The target is a PilZ domain-containing protein, or possibly a single domain of it: MSEDSRTEQRRRTLKGGKIVFNDGFSTFDCTIRNLSEGGAKLLVASPVGIPKRFRLALDDGRSFDCETAWLGDGEIGVKFVTSD

The starting binder is an antibody Fv: VH: EVQLQESGPSLVKPSQTLSLTCSVTGDPVSVNLLSWIRKFPGNKLEYMGYIDNNGDTLYHPSLKSRISITRDTSKNQYYLQLNSVTTEDTATYYCASGVLYVWGAGTTVTVSS VL: DIVLTQSPATLSVTPGDSVSLSCRASQSISNDLHWYQQKSHESPRLLIKYAKYLESGIPSRFSGSGSGTDFTLSINSVETEDFGMYFCQQSYEELLTFGGGTKLEIK

Antibody residues carry the prefix H: or L: for the heavy or light chain, and residues without a prefix belong to the target. Numbering runs sequentially along each chain. All structures and binding effects described here are computed, and none has been measured.

The site spans several strands and their adjoining loops. One side is basic, with Arg12, Lys15 and Arg33 surrounding the hydrophobic Leu14. The starting antibody meets these charges with H:Asp52, H:Asp56, L:Asp32 and L:Glu94, while H:Leu33, H:Tyr50, H:Val99 and L:Leu96 gather around the leucine. Nearby, H:Asn32 lies over Thr31, Leu43 and Val44. An acidic loop bearing Asp59 and Asp60 faces H:Tyr101, L:Tyr50 and L:Tyr53.

The first candidate, H:L33Y/L:Y50T/L:E94Q, brings a large predicted loss. It yields no reliable bound structure, so only the original contacts can guide interpretation. H:Leu33 rests on Leu14, L:Tyr50 covers Asp59 and Asp60, and L:Glu94 forms salt bridges with Arg12 and Arg33. Glutamine keeps the shape of glutamate without its charge, threonine offers much less surface than tyrosine, and the new heavy-chain ring may crowd Leu14. Any of these could contribute.

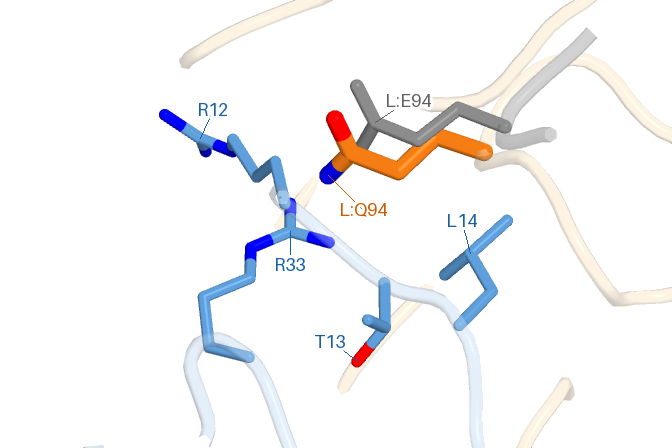
L:E94Q laid onto the earlier design's pose, with the old side chain in gray, the new one in orange, and target residues including Arg12 and Arg33 in blue. These views use one predicted model apiece and draw its polar contacts as dashes; the description keeps to bonds found in a majority of the models.

With L:Y53F/L:Y92D/L:L96I, computed binding stays about level. In CDR-L2, L:Phe53 lies against Asp60 and Gly61 as the tyrosine does, suggesting that this contact needs no hydroxyl. In CDR-L3, the backbone hydrogen bond from L:Tyr92 to Arg11 disappears, and L:Ile96 only grazes Leu14. H:Leu33 also loses its packing on Leu14. The contacts do not explain why these losses cost so little, and the starting design is retained.

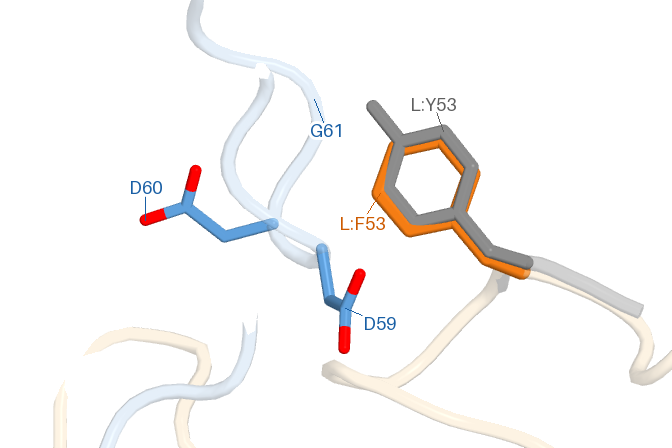
L:Y53F beside target Asp59, Asp60 and Gly61.

L:Y50H/L:E94N is expected to be a much weaker binder, and its placement on the target is uncertain. Histidine puts a smaller, more polar ring where tyrosine covers the acidic loop. Asparagine is neutral and shorter than glutamate, so it cannot reproduce the salt bridges to Arg12 and Arg33. Both are plausible causes.

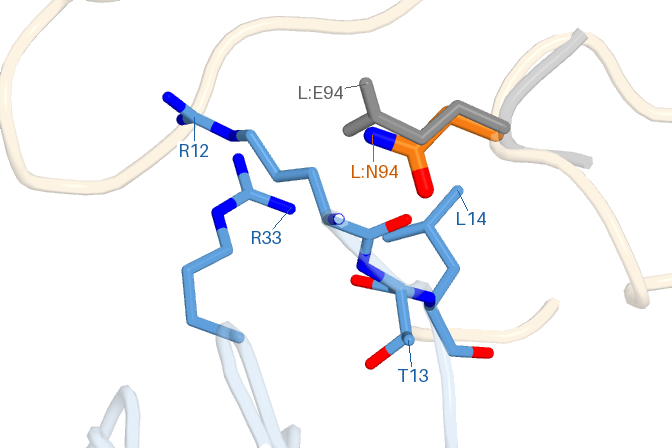
L:E94N laid onto the earlier design's pose, near target Arg12, Leu14 and Arg33.

Computed binding also falls sharply for H:V99Y/H:Y101H in CDR-H3, again without a dependable pose. The compact H:Val99 fits against Leu14 and Lys15, where a tyrosine may lack room. H:Tyr101 packs on Asp59 and hydrogen-bonds to it, an arrangement that the shorter histidine may be unable to match.

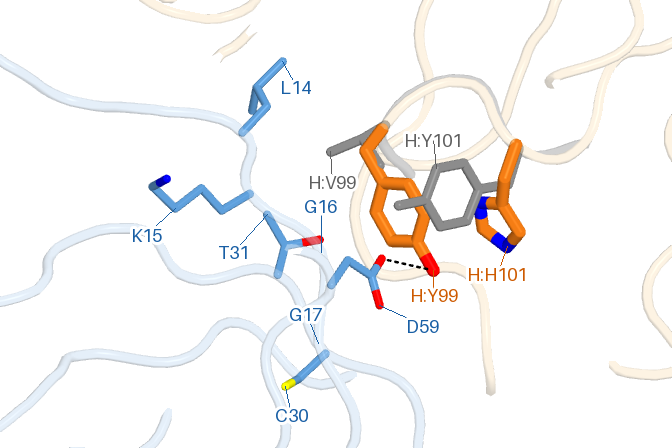
H:V99Y/H:Y101H with target residues including Leu14, Lys15 and Asp59.

H:V29I/L:N31K makes no appreciable predicted difference and is set aside. Both positions sit at the rim. Isoleucine brushes Ala45 as lightly as valine does. L:Asn31 is only marginally in contact with Asp60, and the lysine finds no lasting partner, so a positive charge near an acidic loop does not guarantee a salt bridge.

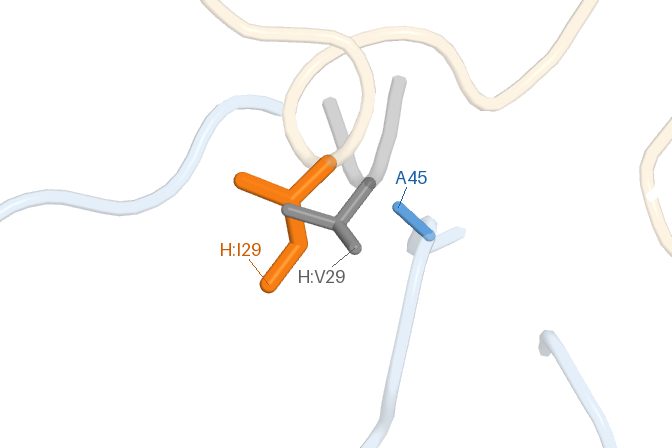
H:V29I next to target Ala45.

H:L33I/L:Y92N gives a predicted gain and becomes the best design so far. Where H:Leu33 in CDR-H1 packs only on Leu14, isoleucine also reaches Thr31, Arg33 and Leu43. Its branch lies closer to the backbone, which may suit this strand surface. L:Asn92 gives up the backbone bond to Arg11 and makes no stable contact.

Other contacts shift as well. H:Asn53 trades a hydrogen bond to the Val44 backbone for one to Gly74 and packs on Leu43, and L:Asn31 bonds to the Asp60 backbone. H:Asn32 loses its bond to Thr31, and H:Tyr101 its packing on Asp59. The isoleucine's wider footprint is an attractive explanation, but the two replacements are not tested separately.

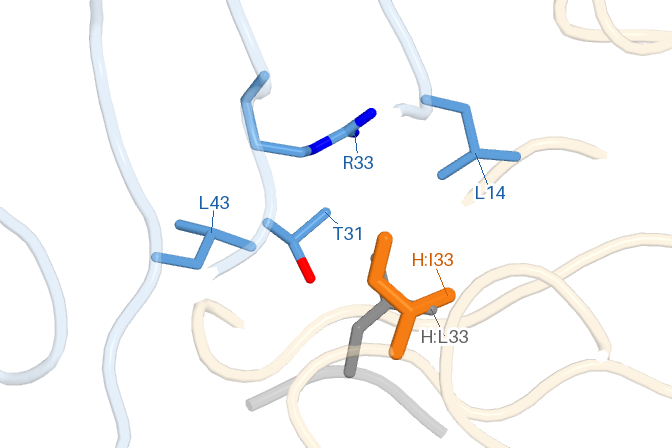
H:L33I among target Leu14, Thr31, Arg33 and Leu43.

Made on this new background, L:Y50E/L:E94R produces a large predicted loss and no trustworthy complex. In the parent's geometry, the glutamate would face Asp59 and Asp60, while the arginine would face Arg12 and Arg33. Repulsion between like charges at both places is a reasonable inference, on top of the missing ring and salt bridges.

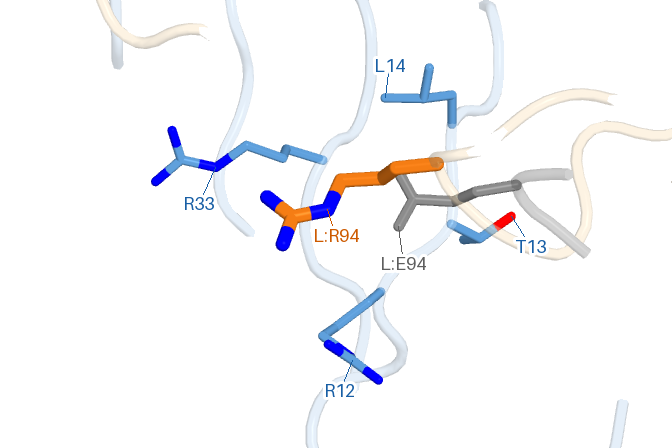
L:E94R with target Arg12, Thr13, Leu14 and Arg33.

Computed binding goes up with H:N54T/L:Y53F, and both replacements are carried forward. In CDR-H2, H:Asn54 hydrogen-bonds to Glu75, whereas threonine packs against it. An exposed hydrogen bond competes with water and can be worth little, which may make this exchange affordable. L:Phe53 keeps the contacts with Asp60 and Gly61, and H:Tyr101 regains its packing on Asp59. The phenylalanine also appeared in an earlier, neutral combination, so its share of the gain is unclear.

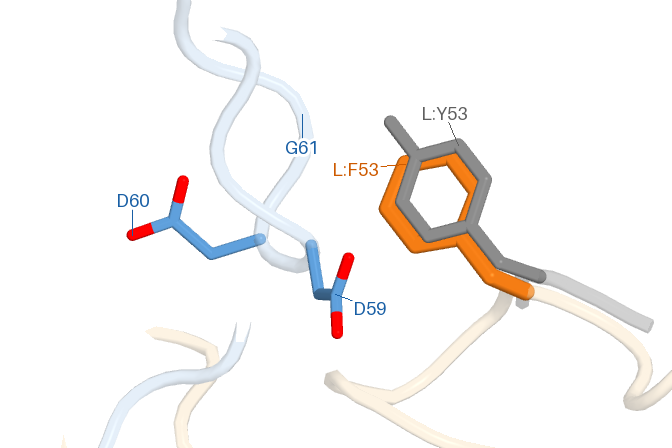
L:Y53F against target Asp60 and Gly61, with Asp59 alongside.

For H:V99I/L:E93D, the prediction is essentially unchanged. Isoleucine meets Leu14 and Lys15 just as valine does. L:Asp93 packs on Arg11 and forms a salt bridge with it, where the glutamate has no consistent contact, but L:Leu96 loses its packing on Leu14. These effects may offset one another, and the pair is not kept.

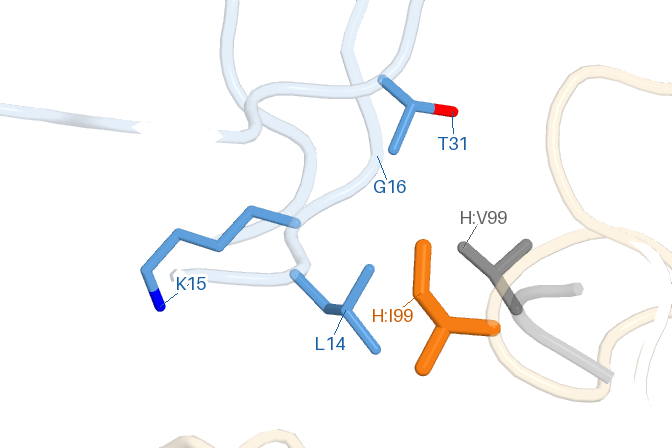
H:V99I near target Leu14, Lys15, Gly16 and Thr31.

H:Y101G/L:F53I is expected to be a weaker binder than the best design so far. Glycine has no side chain to supply the packing and hydrogen bond at Asp59, and L:Ile53 keeps Asp60 but no longer covers Gly61. Removing both rings probably leaves the acidic loop poorly supported. Farther away, H:Asn32 loses a hydrogen bond to the Leu43 backbone, and H:Ile33 its packing on Thr31 and Leu43.

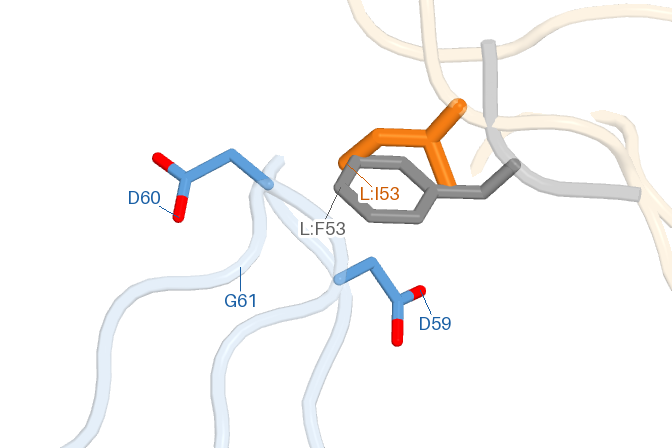
L:F53I beside target Asp59, Asp60 and Gly61.

The CDR-H1 pair H:V29E/H:N32H raises computed binding and is adopted. In the parent, H:Asn32 hydrogen-bonds to Thr31 and the Leu43 backbone and packs on Leu43. Histidine keeps the Thr31 bond and spreads its ring across Asp29, Cys30, Thr31, Leu43 and Val44. Meanwhile, H:Glu29 only skims Ala45, on which the valine had come to rest. Broader coverage at H:32 seems the likelier source of the gain, although it is not isolated.

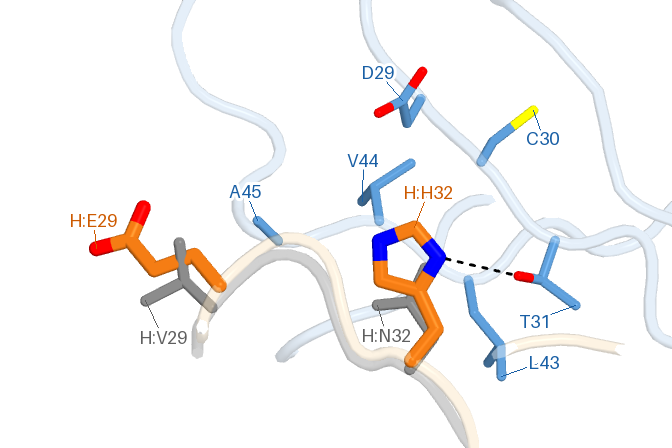
H:V29E/H:N32H over target Asp29, Cys30, Thr31, Leu43, Val44 and Ala45.

H:H32S/L:L96F results in a predicted loss. Serine still hydrogen-bonds to Thr31, but of the histidine's packing it retains only Leu43, which suggests that the bond cannot stand in for surface coverage. L:Phe96 contacts Leu14 as the leucine does. New packing by H:Asn53 on Gly74 and L:Tyr50 on Lys15 comes with losses elsewhere, including H:Ile33 on Thr31 and the bond from L:Asn31 to Asp60.

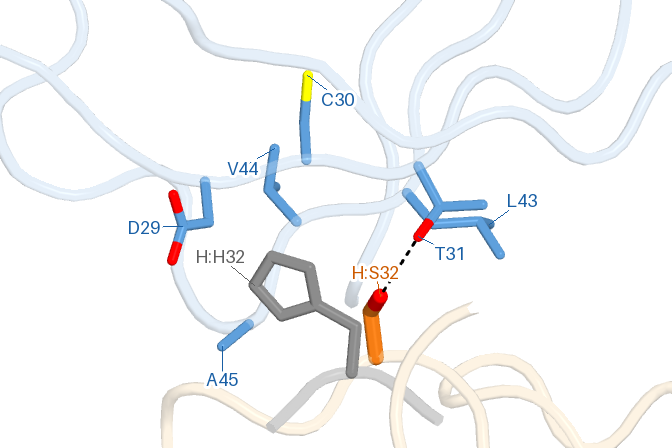
H:H32S facing target residues including Thr31, Leu43 and Val44.

H:H32L/H:L58F/L:E93D is expected to be a stronger binder and takes over as the best design so far. H:Leu32 gives up the Thr31 hydrogen bond and the Asp29 contact, but packs on Cys30, Thr31, Leu43, Val44 and now Ala45. This largely nonpolar patch plausibly suits a side chain that can be buried without needing polar partners. H:Asn53 loses its packing on Leu43. Neither H:Phe58 nor L:Asp93 makes a persistent contact, so the earlier Arg11 salt bridge does not recur, though either could contribute indirectly.

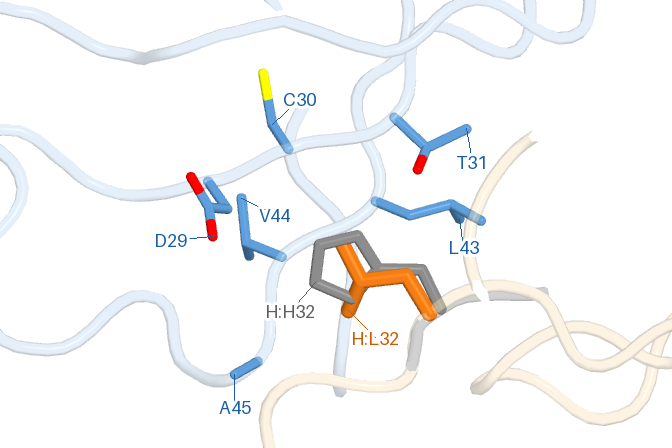
H:H32L over target Cys30, Thr31, Leu43, Val44 and Ala45.

Computed binding goes down with H:L32N/L:F53Y/L:L96F. The restored H:Asn32 hydrogen-bonds to the backbones of Leu43 and Ala45 and packs on Leu43 and Val44, but leaves Cys30 and Thr31 uncovered. L:Tyr53 keeps the phenylalanine's contacts, while L:Phe96 hardly reaches Leu14. H:Ile33 loses its packing on Leu14 and Thr31, and H:Tyr50 its bond to Arg33. New hydrogen bonds from L:Tyr50 to Gly16 and L:Asn92 to Thr13 apparently fail to make up for the thinner hydrophobic packing.

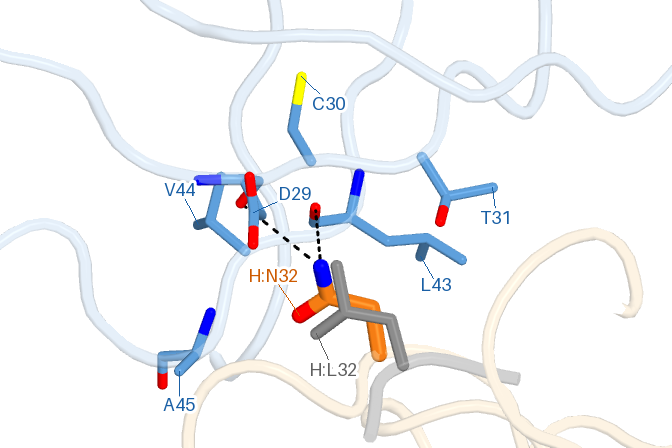
H:L32N with target residues including Cys30, Thr31, Leu43 and Ala45.

H:Y101G/L:Y50V/L:E94V carries a large predicted loss. L:Val50 still touches Asp59 and Asp60, and L:Val94 still packs on Arg12, but the salt bridges to Arg12 and Arg33 are gone. Glycine removes the H:Tyr101 contacts with Asp59, and L:Phe53 disengages from Asp60 and Gly61. L:Lys49 gains a salt bridge to Asp59, which seems insufficient when both the basic and acidic sides lose partners.

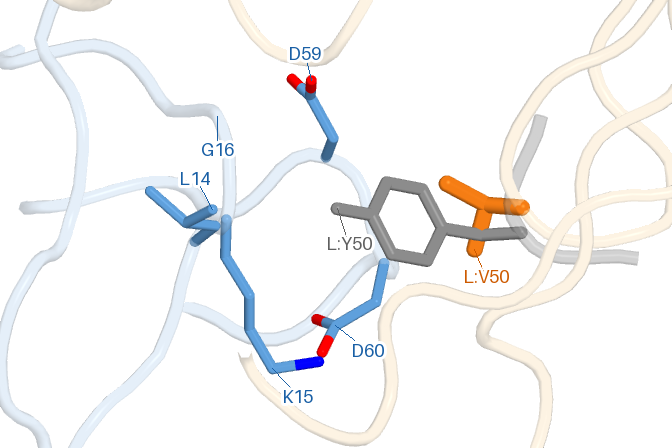
L:Y50V near target Lys15, Gly16, Asp59 and Asp60.

H:D52P/H:Y101F is expected to be a weaker binder. H:Asp52 forms a salt bridge with Arg33 and packs on Leu43, whereas proline only grazes them. L:Glu94 also loses its bridge to Arg33, despite new hydrogen bonds from H:Thr54 to Arg33 and between the L:Glu94 and Arg12 backbones. H:Phe101 makes no sustained contact, suggesting that the hydroxyl holds this ring at Asp59, and L:Phe53 slips off Gly61.

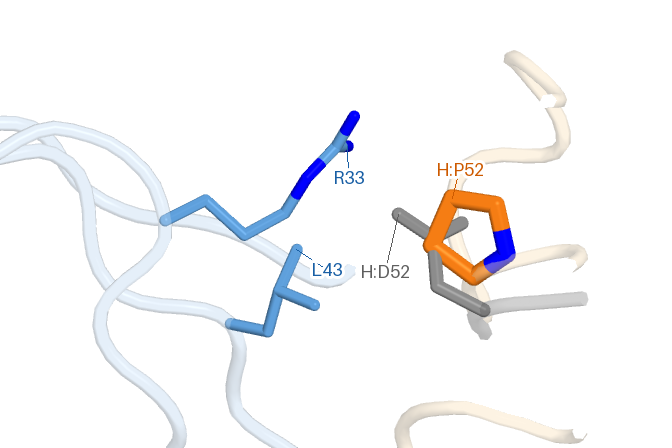
H:D52P beside target Arg33 and Leu43.

The best design overall carries H:V29E/H:N32L/H:L33I/H:N54T/H:L58F/L:Y53F/L:Y92N/L:E93D. It has a confidently modelled interface and is expected to be a much stronger binder than the starting antibody.

Its sequences are: VH: EVQLQESGPSLVKPSQTLSLTCSVTGDPESVLILSWIRKFPGNKLEYMGYIDNTGDTFYHPSLKSRISITRDTSKNQYYLQLNSVTTEDTATYYCASGVLYVWGAGTTVTVSS VL: DIVLTQSPATLSVTPGDSVSLSCRASQSISNDLHWYQQKSHESPRLLIKYAKFLESGIPSRFSGSGSGTDFTLSINSVETEDFGMYFCQQSNDELLTFGGGTKLEIK

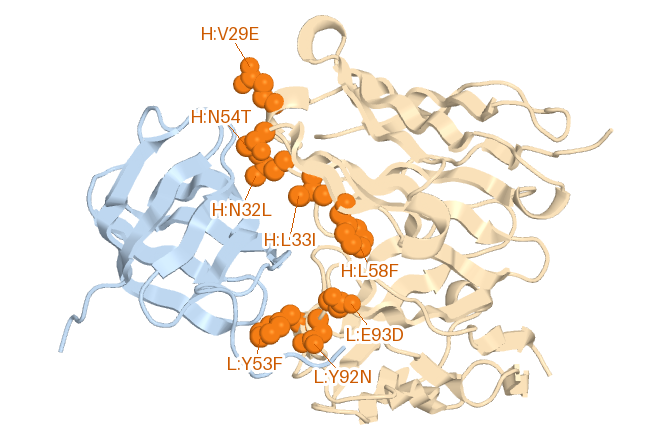
The final complex, with the target in pale blue, the antibody in pale orange, and side chains that differ from the start as orange spheres.

The predictions favor a binder that covers this target's nonpolar surface while pairing its charges, with the caution that every candidate changes several positions at once. At H:32, they favor leucine across Cys30, Thr31 and Leu43 to Ala45, with histidine also faring well and the smaller polar asparagine and serine less so. Around Leu14 they favor aliphatic side chains: isoleucine at H:33, valine or isoleucine at H:99, and leucine at L:96. Candidates with aromatic replacements at those positions all show predicted losses.

On the basic side, the favored design keeps H:Asp52, H:Asp56 and L:Glu94 opposite Arg12 and Arg33, supported by H:Tyr50, and L:Asp32 opposite Lys15. Along the acidic loop it keeps rings, with H:Tyr101 offering its hydroxyl to Asp59, L:Tyr50 covering Asp59 and Asp60, and L:Phe53 lying over Asp60 and Gly61. L:Tyr50 and L:Glu94 are only ever replaced together, always with a large predicted loss, so both are best preserved. The predictions argue against shrinking these rings, removing the acidic partners of the arginines, placing like charges face to face, or giving up broad hydrophobic packing for additional hydrogen bonds.